Student: Which surface of the bacterial thiamine biosynthesis protein ThiS does this 93-residue minibinder cover?

Target: MQIYVNGTSRTVPEPIGLMALLLEMGLVGKRIAVEINHEIVPRTQQGDRILRDGDRIEIVQAIGGG

Starting binder: PNITTEDMQKFLEKNFGDASEDEDELISLVLAGALMKLRVKGITEDEEELKEIVRFAWDNFVDEEFEELEEEREELIEITVEYIKEFLKKVLQ

Here is the predicted structure of the unmutated complex.
Amino acid sequence: MQIYVNGTSRTVPEPIGLMALLLEMGLVGKRIAVEINHEIVPRTQQGDRILRDGDRIEIVQAIGGG
Amino acid sequence: PNITTEDMQKFLEKNFGDASEDEDELISLVLAGALMKLRVKGITEDEEELKEIVRFAWDNFVDEEFEELEEEREELIEITVEYIKEFLKKVLQ
Repeated sequence: MQIYVNGTSRTVPEPIGLMALLLEMGLVGKRIAVEINHEIVPRTQQGDRILRDGDRIEIVQAIGGG
Repeated sequence: PNITTEDMQKFLEKNFGDASEDEDELISLVLAGALMKLRVKGITEDEEELKEIVRFAWDNFVDEEFEELEEEREELIEITVEYIKEFLKKVLQ
């Protein structure tokens, strides 16, 4: 399936969870803000979120804390 | 004018790129969440609305690692609002 991450298209397996995407991007354990399809994804919900074909994901990484 | 995650990320790097103190790390996280919320909700320059957006970001993105900074919450919220105002001046001009 195809998703968009920060405006860039990406082909991923279906099904895939948000955490698996974050792992591929090296962002697991990082402090991030996440929005999918114009909805904020709170930190406590990021672990359970399943991605769908055409999802638009926006991610901003906070500075520090490494 | 569009708020992009690229503009957000550049602003965070410019202002916090060398951050090593817990307060600066917390501010950068809350600011990231607040700017994301502004992108979703729509831009506002109203002081009280900006504070509510920062509180939302704090509540939704900050974890217990920053528990000791809760006593400084209102001061850090006000600092974060000032960063938002600076960001908005750059993207709205």

Tutor: It covers strands bearing the target's hydrophobic A33 and V60 and acidic E35 and E58, plus loops carrying R31, I40 and I63. All structures and binding changes here are computed rather than measured.

Student: The first trial is A32E, in binder helix 2, where alanine grazes target A33 and V60. Would it disrupt binding?

Tutor: Yes, predicted binding is severely disrupted. No reliable pose emerges; probably a larger, charged side chain cannot fit against this hydrophobic patch. The start remains the running best.

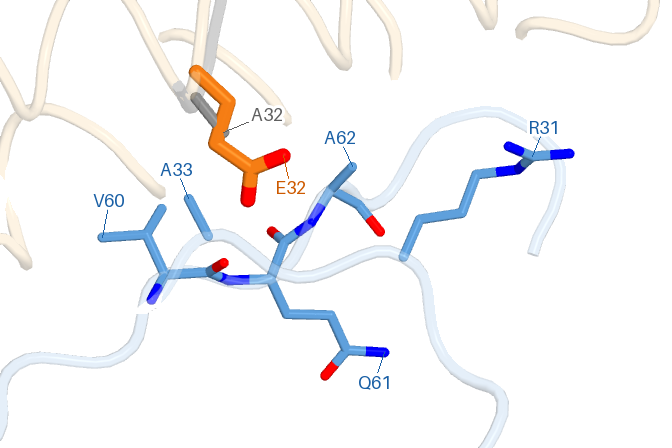
Binder edit A32E, with the old side chain gray, the new one orange, and target residues including A33 and V60 blue. Throughout, dashed lines are the polar contacts of just the one model drawn; the text counts only contacts that most of the models share.

Student: Binder E25 forms a salt bridge with target R31 and contacts G64 and G65. Up, down, or flat: binding after E25R?

Tutor: Flat, as modelled. Arginine gives up the bridge but hydrogen-bonds to the target's G64 backbone, which may compensate. The edit is not kept.

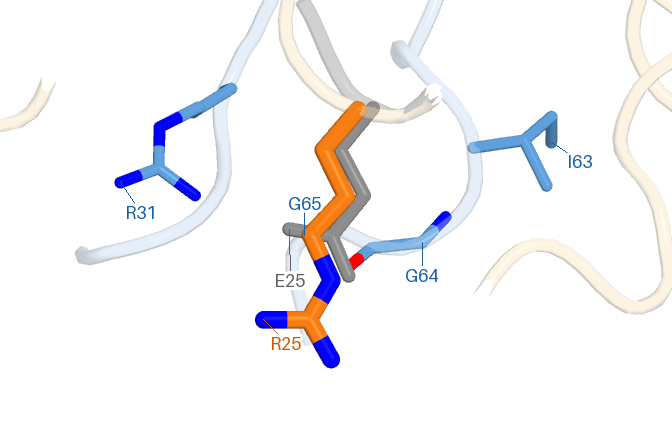
E25R beside target R31, G64 and G65.

Student: F16, in binder helix 1, rests on target I63. How does F16E compare with the running best?

Tutor: It probably matches it. Glutamate finds no steady partner and binder L12 leaves I63, while binder A32 gains target A62. The ring seems dispensable, though it stays.

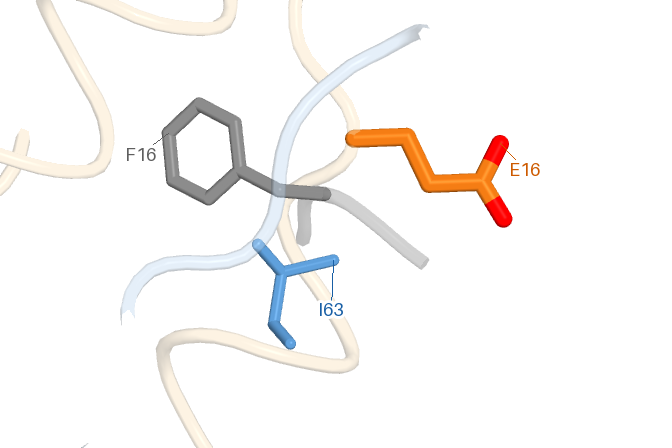
F16E beside target I63.

Student: Binder T5, in helix 1, hydrogen-bonds to target E58 and lies against it and V60. Does T5N strengthen or weaken the complex?

Tutor: It weakens the predicted complex. Asparagine hydrogen-bonds to target N6 and E58, but packing against E58 goes, as does binder R39's salt bridge to it. Threonine's compact, branched shape may fit better.

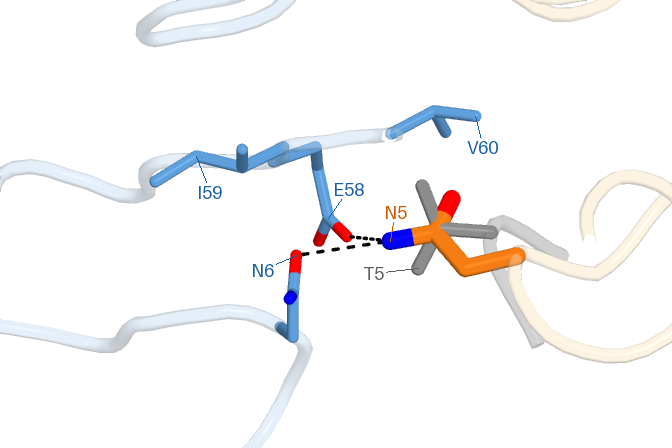
T5N among target N6, E58 and V60.

Student: F56, in binder helix 3, leans on target I40. Would F56T disrupt binding?

Tutor: No, predicted binding looks undisturbed. Threonine makes no lasting contact, but binder M36 and F61 also cover I40, perhaps sufficiently. The running best is unchanged.

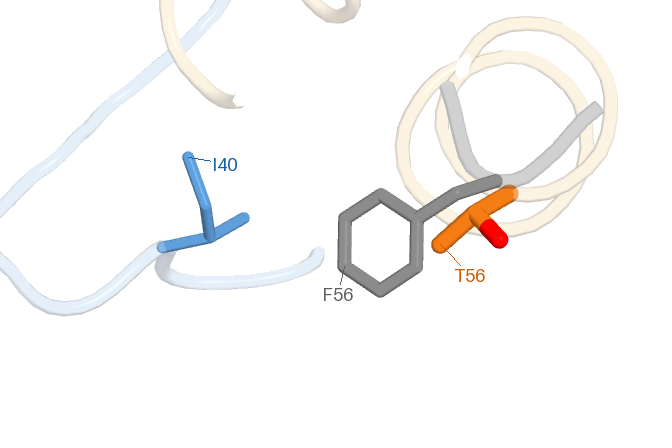
F56T beside target I40.

Student: V40, in binder helix 2, touches target E35 and H38. Is binding up, down, or flat after V40Y?

Tutor: Flat, by prediction. Tyrosine keeps both contacts and hydrogen-bonds to H38, while binder R39 loses its bridge to target E58. These changes may cancel, and valine stays.

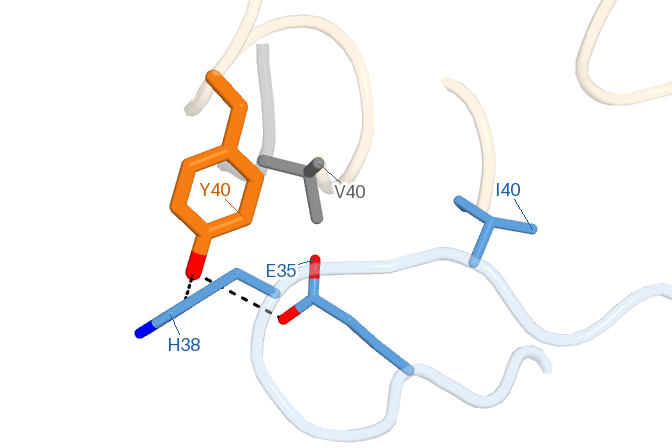
V40Y near target E35 and H38.

Student: L12, in binder helix 1, sits against target I63. Evaluate L12W against the running best.

Tutor: It probably underperforms by a wide margin. Tryptophan reaches target V60, A62 and I63, but binder T5 loses its packing and binder Q9 its hydrogen bond to target Q61's backbone. The bulky ring may displace the helix.

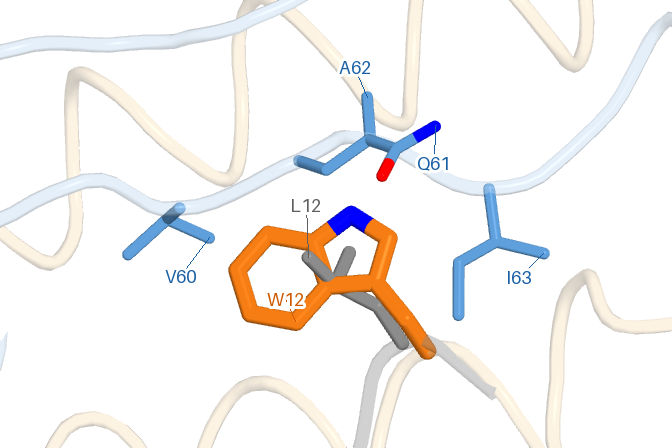
L12W near target V60, A62 and I63.

Student: Does T5F, replacing the threonine against target E58 and V60, strengthen or weaken the complex?

Tutor: It weakens it greatly in the model. Phenylalanine touches target N6, I59 and V60 but cannot supply the hydrogen bond to E58. Together with T5N, this suggests that both size and polarity matter.

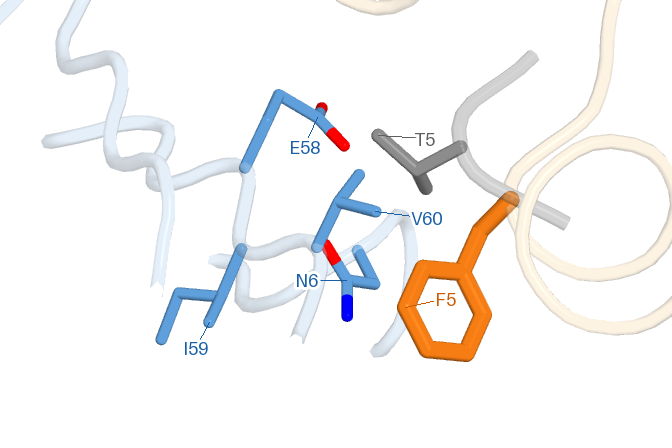
T5F among target N6, E58, I59 and V60.

Student: Would L12Y, replacing the leucine on target I63, disrupt binding?

Tutor: Yes, a large loss is predicted. Tyrosine contacts target V60 and I63, but binder S28 stops packing against I63, and binder E25 loses its hydrogen bond to target G65. Again, a ring may crowd the site.

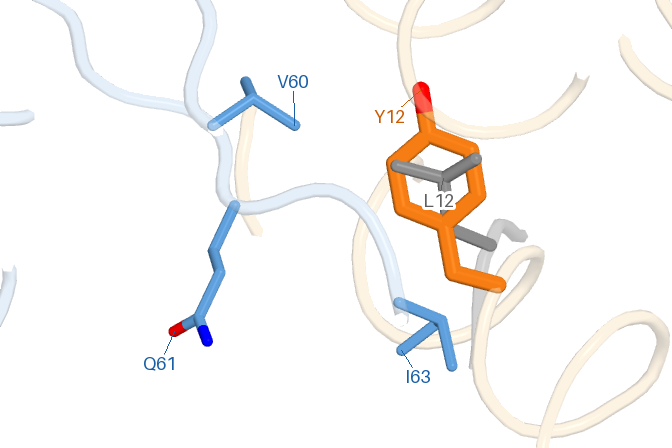
L12Y near target V60, Q61 and I63.

Student: Binder L12 meets target I63, and binder loop residue V62 brushes target R43. Up, down, or flat after L12F with V62A?

Tutor: Predicted binding is down. Phenylalanine trades I63 for target V60, while alanine still only brushes R43. That fits the other rings at position 12, but this trial cannot separate the edits. Neither is kept.

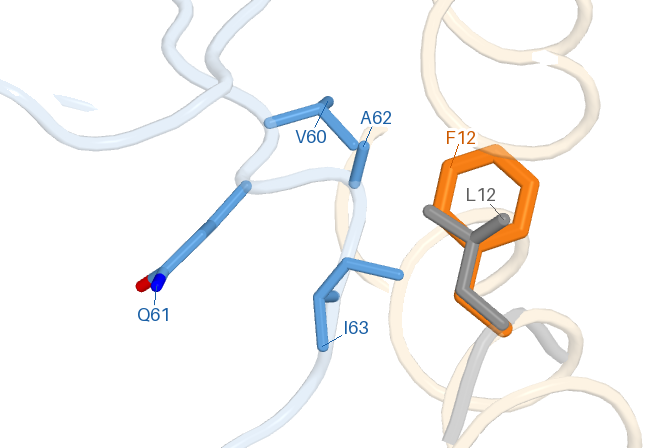
L12F near target V60 and I63.

Student: How does L12I alone, at that same contact with target I63, compare with the running best?

Tutor: It probably outperforms it, and becomes the new running best. Isoleucine still touches I63, while binder E13 loses that contact and binder E25 its bond to target G65. The contacts do not explain the gain.

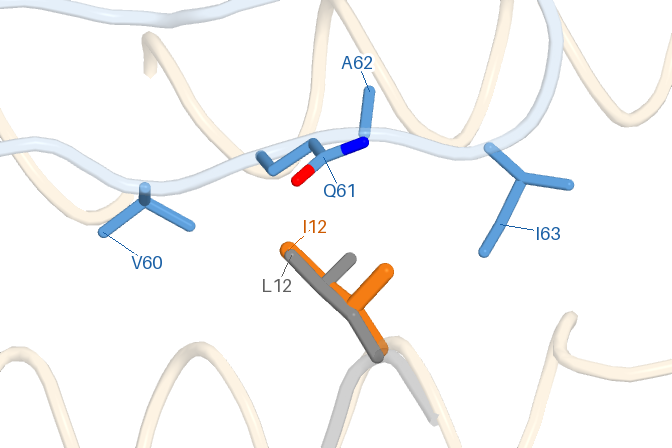
L12I near target V60, A62 and I63.

Student: Binder A32 now rests on target V60, and binder G33 skims target A33. Does A32W with G33A strengthen or weaken the complex?

Tutor: It is expected to weaken it sharply, with no dependable pose. Added bulk probably holds helix 2 off the strands, though either edit could contribute.

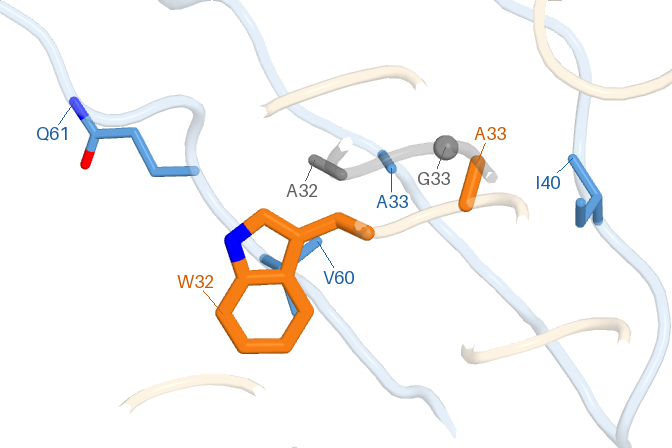
A32W and G33A near target A33, I40 and V60.

Student: Would A32D, replacing that alanine against target V60, disrupt binding?

Tutor: Yes, computed binding falls steeply, and the binder cannot be placed with confidence. Even a short acidic side chain is probably costly to bury here.

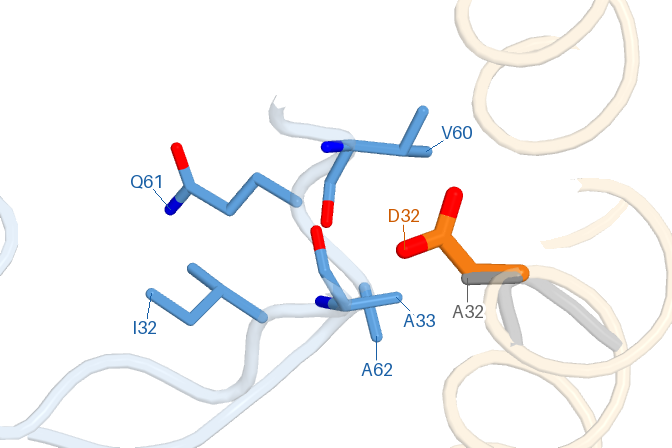
A32D laid onto the earlier design's pose, near target A33, V60 and A62.

Student: And A32Q, at the same contact with target V60: up, down, or flat?

Tutor: Far down in the prediction, again without a trustworthy pose. Glutamine is neutral, so charge alone cannot explain the pattern. Lack of room would fit every replacement tried.

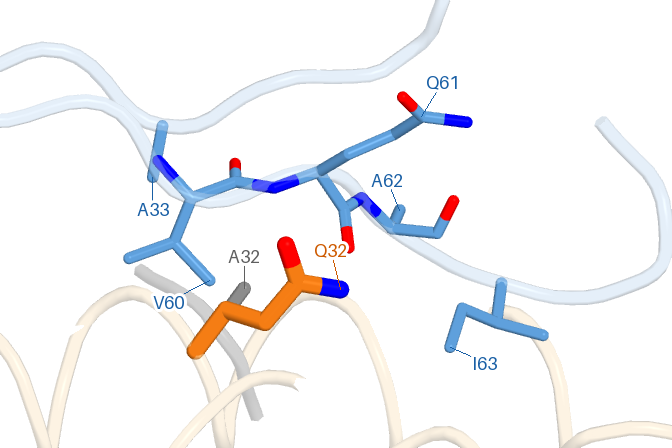
A32Q near target A33, V60 and A62.

Student: In the binder's loop, V62 now has no steady contact and E65 forms a salt bridge with target R31. Evaluate V62A with E65S.

Tutor: The pair probably outperforms the running best, and both edits join L12I. Alanine grazes target R43, serine hydrogen-bonds to R31, and binder D63 takes over the salt bridge. This arrangement may suit the arginine better, but neither edit can be credited alone.

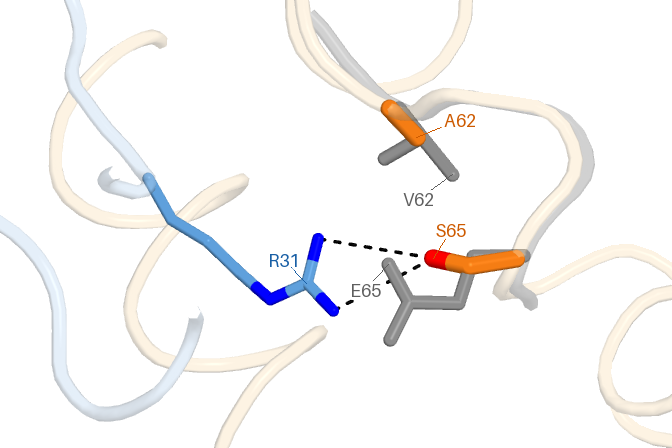
E65S and V62A with target R31.

Student: M36, in binder helix 2, spans target A33, V34, E35, I40, E58, I59 and V60. Does M36L strengthen or weaken the complex?

Tutor: It strengthens the modelled complex and is kept. Leucine touches only target A33, V34, E35 and V60, but binder K37 picks up target I40 and binder R39 regains its bridge to target E58. A shorter, less flexible hydrophobic side chain may let its neighbours settle.

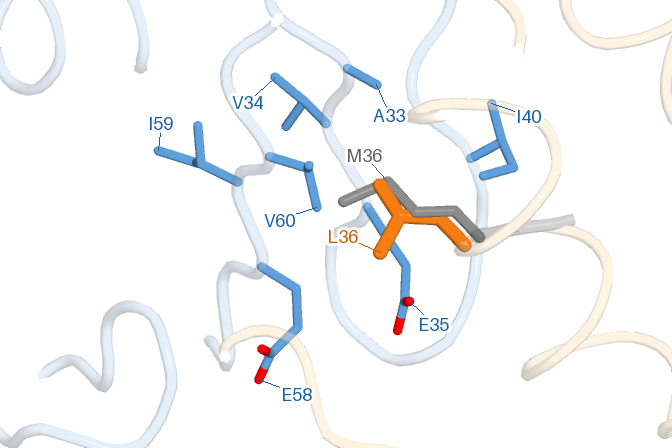
M36L among target A33, V34, E35, I40, E58 and V60.

Student: Which design is best overall?

Tutor: The one carrying L12I, M36L, V62A and E65S, predicted to bind far better than the start, with a confidently modelled interface.

Final binder: PNITTEDMQKFIEKNFGDASEDEDELISLVLAGALLKLRVKGITEDEEELKEIVRFAWDNFADESFEELEEEREELIEITVEYIKEFLKKVLQ

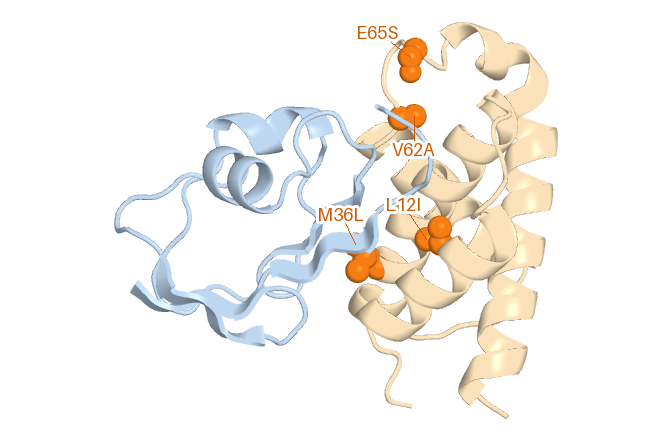
The final complex, with the target pale blue, the binder pale orange, and side chains that differ from the start as orange spheres.

Student: What does this target want from a binder?

Tutor: The predictions favor a close hydrophobic fit along helix 2, with tiny A32 against target V60, L29 against target A62, and leucine at 36 across the strands. In helix 1, they favor isoleucine at 12 and a compact hydrogen-bonding threonine at 5.

Polar contacts surround this core. Binder R39 pairs with target E35 and E58, binder Q9 and S28 bond to the target's backbone, and binder E25, D63 and S65 engage target R31. Binder positions 16, 25, 40 and 56 tolerate the edits tried, without gain. The predictions argue against larger residues at 32, aromatic rings at 12, and asparagine or phenylalanine at 5.